Designing a minibinder against YceD

A methionine on a partly acidic, partly hydrophobic helix marks the binding site on our target, the large ribosomal RNA subunit accumulation protein YceD from Pseudomonadota. A 70-residue minibinder faces this site with two helices.

Target sequence: MYINNVKFARSNQQQKGVLDLKKLSRVQEIDDYAGEIDYELVGFVDKLNRPTLSLRVCGTIHTLCQNCLQPMDVAIDNTSRITVFFSEEDLDAALFADSGSGVEDGVVAEEEFDIMQLVEDEIIMLLPYATKHETCVGMSYADKAENPFEVLKKII

Starting binder sequence: GLRELSREFPIRFREFFEGKAEFERQMAEAERAGAPEEVHARITQEFARIKVGYSRFLKPLSREMKRAAQ

Here is the predicted structure of the unmutated complex.
Amino acid sequence: MYINNVKFARSNQQQKGVLDLKKLSRVQEIDDYAGEIDYELVGFVDKLNRPTLSLRVCGTIHTLCQNCLQPMDVAIDNTSRITVFFSEEDLDAALFADSGSGVEDGVVAEEEFDIMQLVEDEIIMLLPYATKHETCVGMSYADKAENPFEVLKKII
Amino acid sequence: GLRELSREFPIRFREFFEGKAEFERQMAEAERAGAPEEVHARITQEFARIKVGYSRFLKPLSREMKRAAQ
């Protein structure tokens, strides 16, 4: 699904849906994650008159404990504020401003901006890093080939 | 290429989550200390650099995965 991200923001548009992690190919390349993730994208203009997107993602990720290999669930509920800049140069200027720009995240203006790629990228950033049960203490992940990126190594 | 991205991905993934943990520690300390808004903005900006850098890495990874599937 594609939008004009500047127009979406300036018109206060909203888009929401539900994603099945099993259908997200980039997520599946990392590990065998399962679950349904709700998302809501809301457009607005910030205090500095910048087009802005608020992306909420929430749900439960079903995966395996990296230590005991039994099922475990990880709840996520995250809201990101994403500022739309008109060039990569403007985005970089805001990221490296001396006084702190208040920018939490940023994208560049696009007439055909892919919402599904944005949401999948956000989910990838929220995936459990080293998932293990609090009560399942044992050998660390570093002692095993349970690195969550082992699937990617096999591709090469 | 995809081979280079695959070697880099575990490093980038670790860097991102270490940066996120550091951001959370710094924000908690700033709140506890009653730090001014400028301090909060600087901490937020540092993490924004990490997030955008990671997002920029994910784009070419997605492209190479699509090419490999052809």
């Amino acid at each position: 699904m594609y939008i004009n991200n500047v127009k979406f923001a300036r018109s206060n548009q909203q888009q929401k849906g539900v994603l099945d992690l099993k259908k997200l190919s980039r997520v599946q390349e990392i590990d065998d994650y399962a679950g349904e993730i709700d998302y809501e994208l809301v457009g607005f203009v910030d205090k500095l008159n910048r087009p802005t997107l608020s992306l909420r993602v929430c749900g439960t990720i079903h995966t395996l404990c990296q230590n005991c290999l039994q099922p475990m669930d990880v709840a996520i509920d995250n809201t990101s504020r994403i500022t739309v800049f008109f060039s990569e140069e403007d985005l970089d200027a805001a990221l490296f401003a001396d006084s702190g720009s208040g920018v939490e995240d940023g994208v560049v203006a696009e007439e055909e901006f892919d919402i599904m790629q944005l949401v999948e990228d956000e989910i990838i950033m929220l995936l459990p890093y080293a998932t293990k049960h609090e009560t399942c203490v044992g050998m660390s992940y570093a002692d095993k080939a349970e690195n969550p990126f082992e699937v990617l190594k096999k591709i090469i | 290429g995809l081979r280079e991205l695959s070697r880099e991905f575990p490093i980038r993934f670790r860097e991102f989550f270490e940066g996120k943990a550091e951001f959370e520690r710094q924000m908690a300390e700033a709140e506890r200390a009653g730090a001014p808004e400028e301090v909060h903005a600087r901490i937020t900006q540092e993490f924004a650099r990490i997030k955008v850098g990671y997002s920029r890495f994910l784009k070419p990874l997605s492209r190479e995965m699509k090419r490999a599937a052809q």

All structures and binding effects described here are computed predictions rather than measurements. Each mutant is made from, and compared with, the current lead, which at first is the starting binder. Target residues are always marked as such; all others belong to the binder.

1. Should S55R, written here as S55->R, be considered a gain-of-binding mutant? Result: Yes, the predicted gain is large. On helix 2, the small serine only grazes target M125. Arginine lies against that methionine and forms a salt bridge with target D105, so its long stem and charged tip appear to suit both surfaces. Elsewhere, V52 meets target L91, while R42 loses a hydrogen bond to the target backbone. This mutant becomes the current lead.

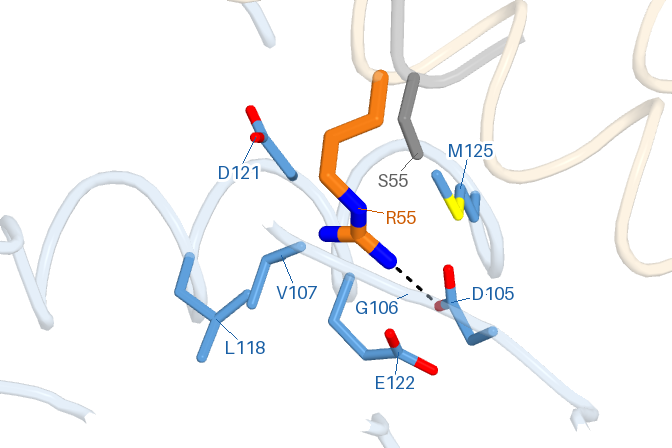
S55->R near target D105, D121, E122 and M125, with the old side chain gray, the new one orange and target residues blue. Each close-up shows one of several predicted models, with close polar atoms joined by dashes; the discussion ignores those that don't recur across predictions.

2. Does F16->I/R49->F improve binding, or is it a liability? Result: It is predicted to be a serious liability. F16 on helix 1 rests on target M125, whereas isoleucine finds no lasting contact. On helix 2, phenylalanine at 49 still meets target F96 but cannot make arginine's hydrogen bond to the backbone of target L95. The binder also shifts on the target. Either mutation could be responsible, and neither is kept.

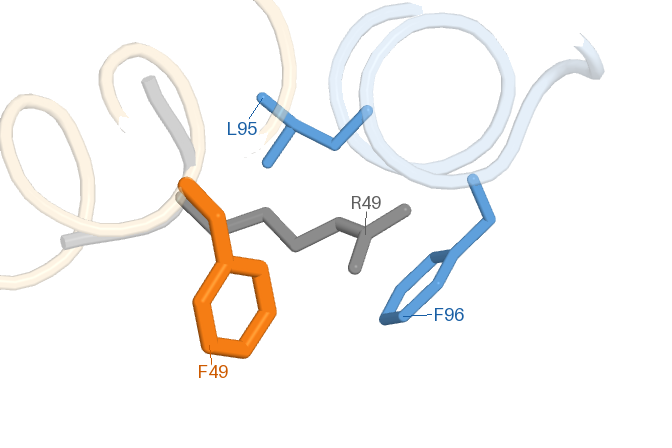
R49->F beside target L95 and F96.

3. Does the F17->M/K51->H mutant bind the target less well than the current lead? Result: Yes, it is expected to bind less well. Methionine at 17, on helix 1, gives up the packing against target Y129. Histidine at 51, on helix 2, hydrogen-bonds to target D105 instead of the backbone of target E104 and reaches target M125. K20 also loses its bond to the backbone of target M125. The two effects cannot be separated, and both mutations are dropped.

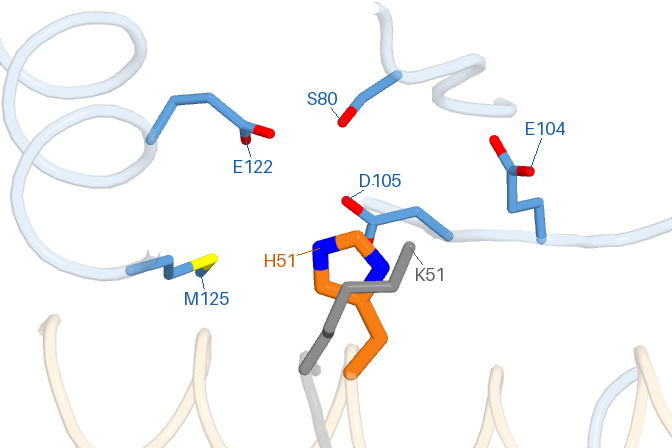
K51->H with target E104, D105, E122 and M125.

4. Should F9->R/L58->F count as a gain-of-binding mutant? Result: No, the modelled effect is neutral. Position 9 on helix 1 exchanges hydrophobic contact with target I30 for a salt bridge to target E29. Position 58 on helix 2 leaves target D121 and I124, and its new ring leans on target R26. Gains and losses may cancel, and the current lead stays.

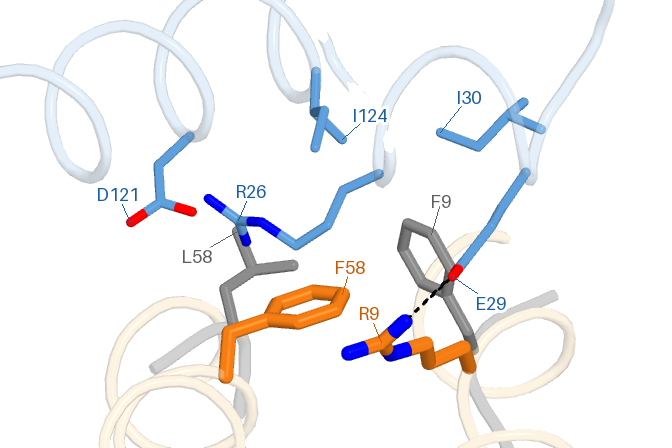
F9->R/L58->F among target R26, E29, I30, D121 and I124.

5. Does F13->Y/R55->W improve binding, or is it a liability? Result: It is a major liability in the prediction. Tyrosine at 13, on helix 1, keeps target I30 and Y129, adding contact with target I124 and a hydrogen bond to the backbone of target L127. Tryptophan at 55 spreads over target D105, L118, D121 and M125, but offers only a hydrogen bond in place of the salt bridge. The lost charge is a plausible cause, although neither mutation is tested alone. Both are discarded.

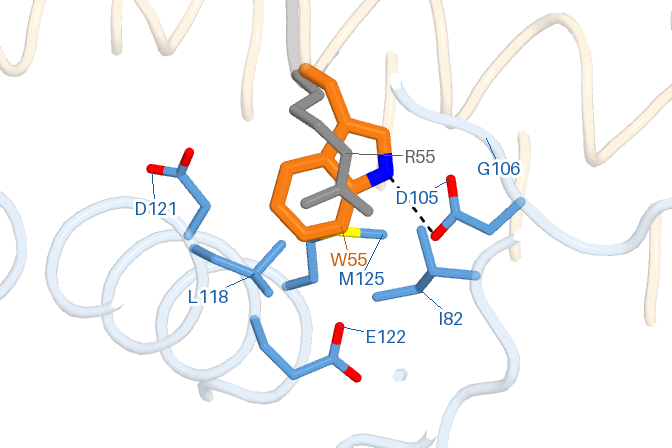
R55->W with target D105, L118, D121 and M125.

6. Does the R49->K mutant bind less well than the current lead? Result: No, it is predicted to bind about as well. Lysine lies against target L95 and F96 as arginine does, but without the hydrogen bond to the backbone of target L95. That bond seems dispensable when a long, positive side chain preserves the packing. The current lead retains R49.

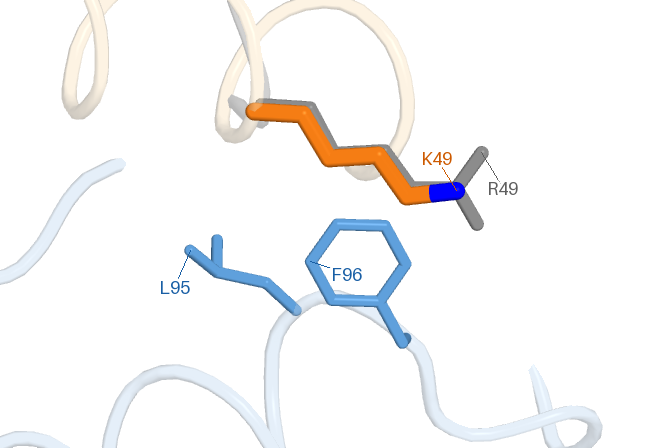
R49->K next to target L95 and F96.

7. Should K20->I be considered a gain-of-binding mutation? Result: No, it loses predicted binding. K20 on helix 1 donates a hydrogen bond to the backbone of target M125, which isoleucine merely brushes. Further away, K51 changes partners, and L58 and M65 lose contacts with target R26. A branched, nonpolar side chain here may unsettle the wider interface. K20 stays.

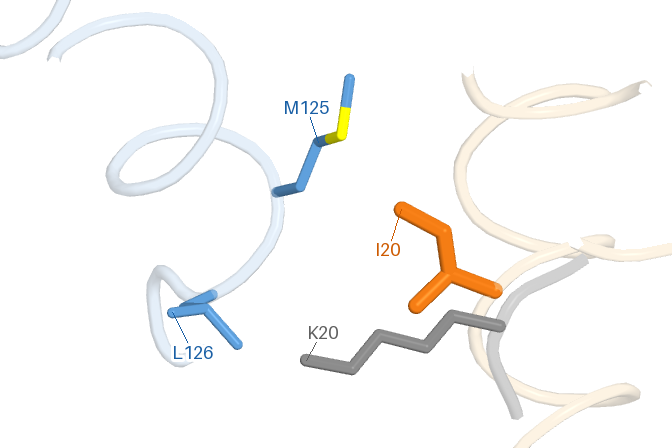
K20->I beside target M125 and L126.

8. Does F17->L improve binding, or is it a liability? Result: It improves computed binding. Leucine sits against target Y129 just as phenylalanine does, so this contact needs no aromatic partner. R55 gains packing against target D105, while L58 loses target I124. The smaller hydrophobic side chain may fit more comfortably, but the contacts do not clearly explain the gain. F17->L joins the current lead.

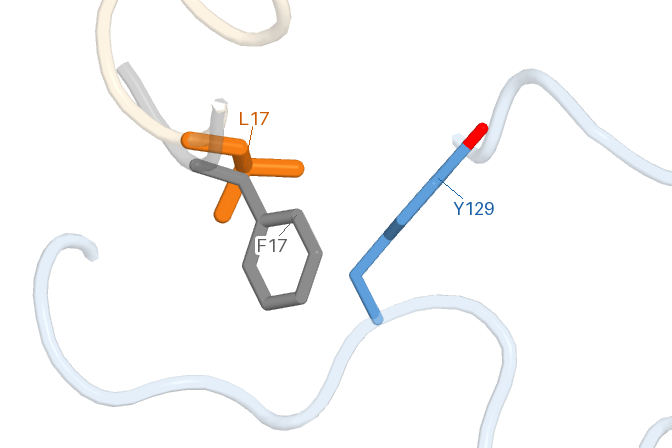
F17->L with target Y129.

9. Does the S6->L mutant bind less well than the current lead? Result: No, it is predicted to bind far better. In the current lead, S6 near the start of helix 1 has no stable partner. Leucine reaches target E29, and L58 regains target I124. Glutamate has a nonpolar stem beneath its charge, and covering it may help seat this end of the helix. Leucine also generally favors a helix more than serine does. S6->L is carried forward.

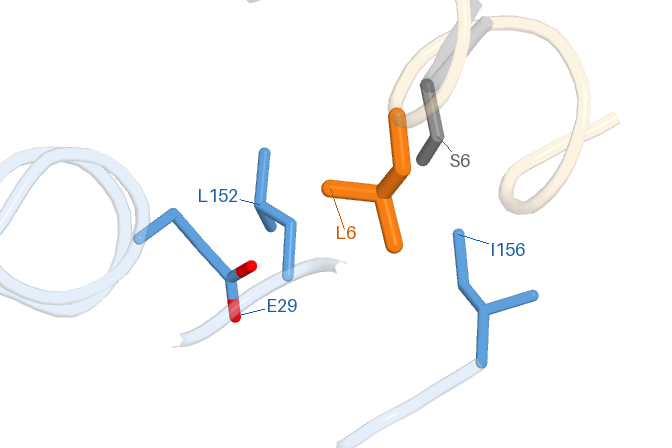
S6->L near target E29, L152 and I156.

10. Should R55->N count as a gain-of-binding mutation? Result: No, modelled binding falls sharply. Arginine in the current lead forms salt bridges with target D105 and E122 while lying along target M125. Asparagine makes only glancing contact with target D105, D121 and M125. Polarity alone seems a poor substitute for reach and positive charge, and R55 remains.

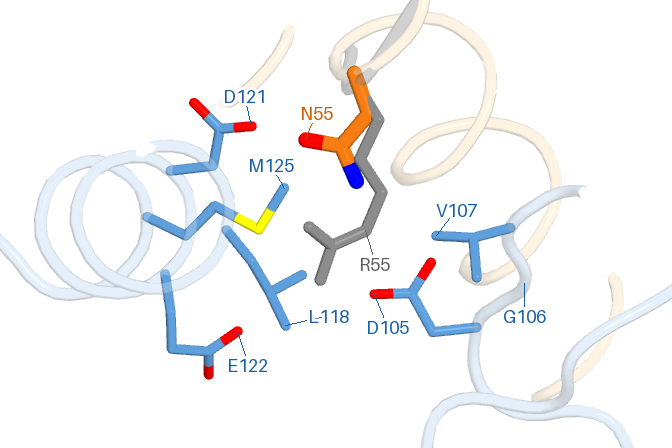
R55->N among target D105, D121, E122 and M125.

11. Does P10->L improve binding, or is it a liability? Result: It is a predicted liability. Proline in helix 1 makes no persistent contact, whereas leucine reaches target I30. However, F9 loses target E29, R55 loses target M125, and the backbone of L58 loses its hydrogen bond to target R26. Proline may shape the helix in a way that supports those contacts. P10 is retained.

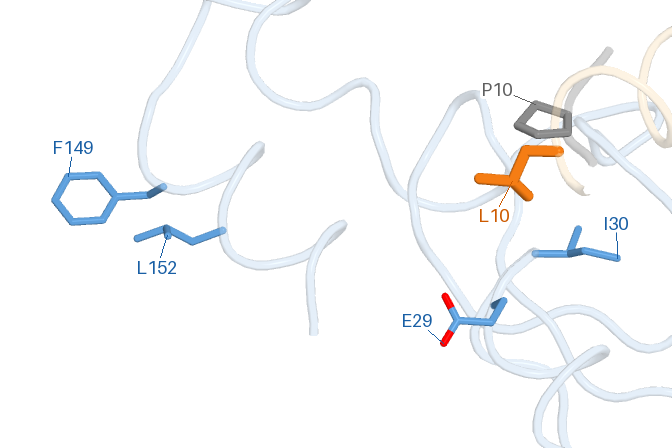
P10->L with target E29, I30, F149 and L152.

12. Does the T44->H/R56->L mutant bind less well than the current lead? Result: No, its expected binding is about the same. Both positions lie on helix 2. Histidine takes over threonine's contact with target E104, while leucine gives up arginine's salt bridges to target E88 and D92. Those bridges may contribute little, unless histidine compensates for their loss. Neither mutation is adopted.

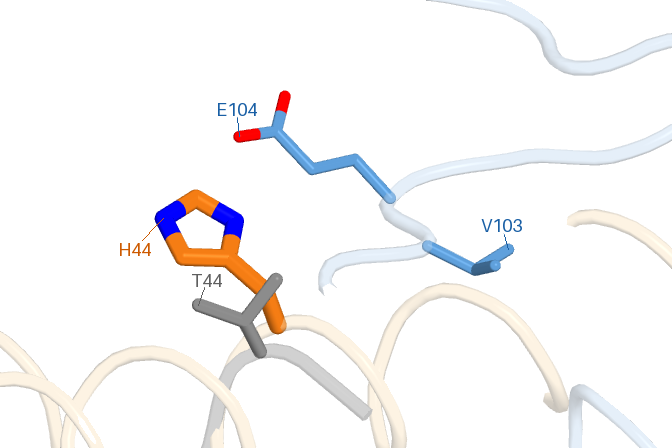
T44->H beside target V103 and E104.

13. Should S62->R be considered a gain-of-binding mutation? Result: No, it is neutral in the prediction. Serine, late in helix 2, touches target R26 and Q117. Arginine keeps both and adds salt bridges to target D114 and E120, but brings a positive charge close to target R26. Meanwhile, R55 loses its bridge to target E122, and K66 its bridge to target D114. These costs may offset the new attractions, and the current lead is unchanged.

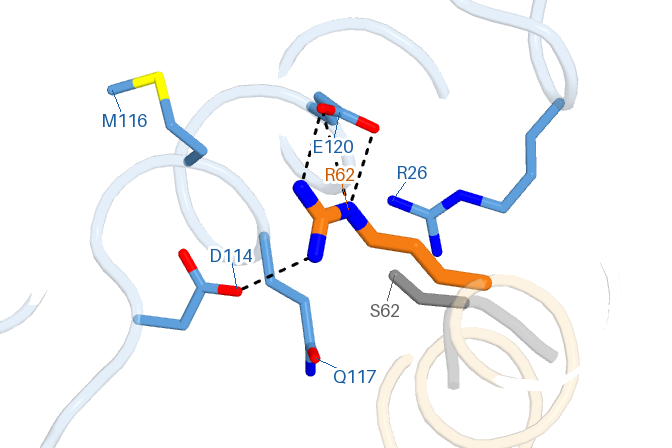
S62->R among target R26, D114, Q117 and E120.

14. Does R55->M improve binding, or is it a liability? Result: It is a severe liability for computed binding. Methionine preserves the contact with target M125 but cannot form salt bridges with target D105 or E122. Because it is long and flexible yet uncharged, it gives the clearest suggestion that this position needs a positive charge as well as packing. The mutation is dropped.

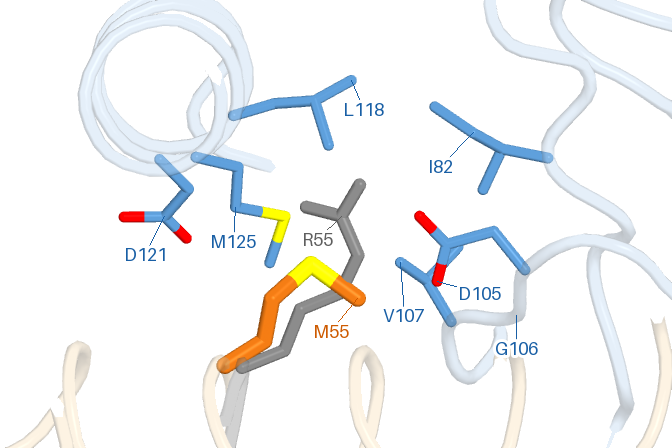
R55->M with target D105, L118, D121 and M125.

15. Does the F13->R/S62->D mutant bind less well than the current lead? Result: No, it is predicted to bind better. Arginine at 13 keeps target I30 and hydrogen-bonds to the backbone of target L127 and P128, while neighboring R14 takes over the contact with target Y129. Aspartate at 62 forms a salt bridge with target R26 and a hydrogen bond with target Q117, despite the like charges of target D114 and E120 nearby. Either set of polar contacts could supply the gain. Both mutations enter the current lead.

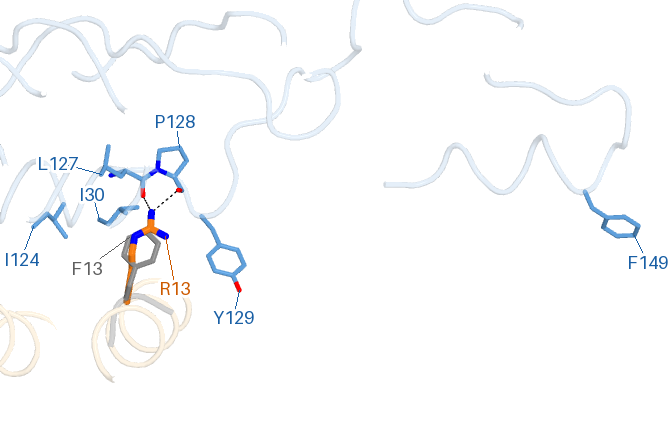
F13->R near target I30, L127, P128 and Y129.

16. Should K20->N count as a gain-of-binding mutation? Result: No, modelled binding is about the same. The shorter asparagine loses the hydrogen bond to the backbone of target M125 and finds no regular partner. That bond therefore looks optional in this lead, and the cost of isoleucine in mutant 7 may come from its shape or nonpolar character. K20 is kept.

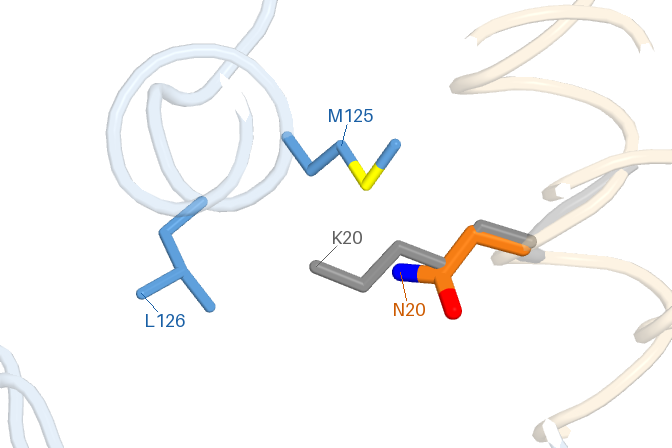
K20->N next to target M125 and L126.

17. Does R14->A improve binding, or is it a liability? Result: Neither; it is predicted to be neutral. R14 on helix 1 lies against target Y129 and hydrogen-bonds to it, whereas alanine hardly reaches it. These contacts seem to add little, perhaps because L17 also covers that tyrosine. The current lead keeps R14.

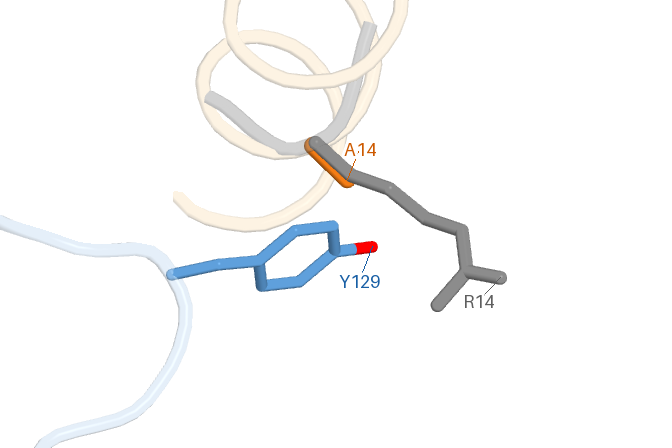
R14->A beside target Y129.

The best design overall is mutant 15, which carries S6->L/F13->R/F17->L/S55->R/S62->D. It is predicted to bind far better than the starting binder, and its interface is modelled with confidence.

Final binder sequence: GLRELLREFPIRRREFLEGKAEFERQMAEAERAGAPEEVHARITQEFARIKVGYRRFLKPLDREMKRAAQ

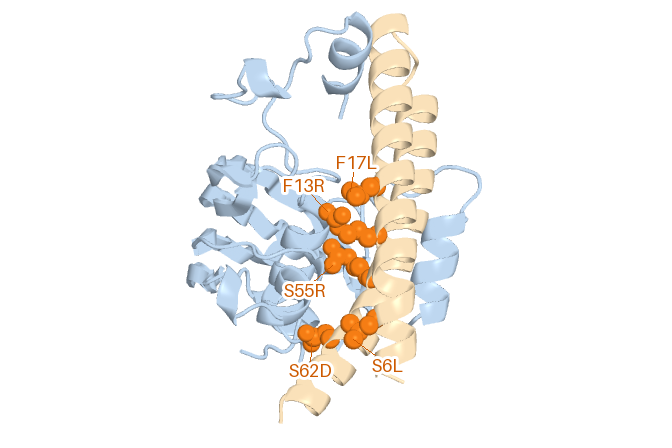
The whole final complex, with the target pale blue, the binder pale orange and side chains that differ from the start as orange spheres.

What does this target want from a binder? The predictions most consistently favor arginine at 55, which in the final design lies along target M125 and pairs with target D105, D121 and E122. They also favor leucine at 6 against target E29 and leucine at 17 against target Y129. Arginine at 13, bonding to the target backbone, and aspartate at 62, facing target R26, are favored as a pair.

The predictions tolerate lysine at 49, asparagine at 20 and alanine at 14, so some hydrogen bonds appear expendable. They argue against isoleucine at 20, leucine in place of P10, and the combinations F16->I/R49->F, F17->M/K51->H and F13->Y/R55->W. Above all, they suggest avoiding a short or uncharged side chain at 55, where the target's methionine meets its acidic neighbors.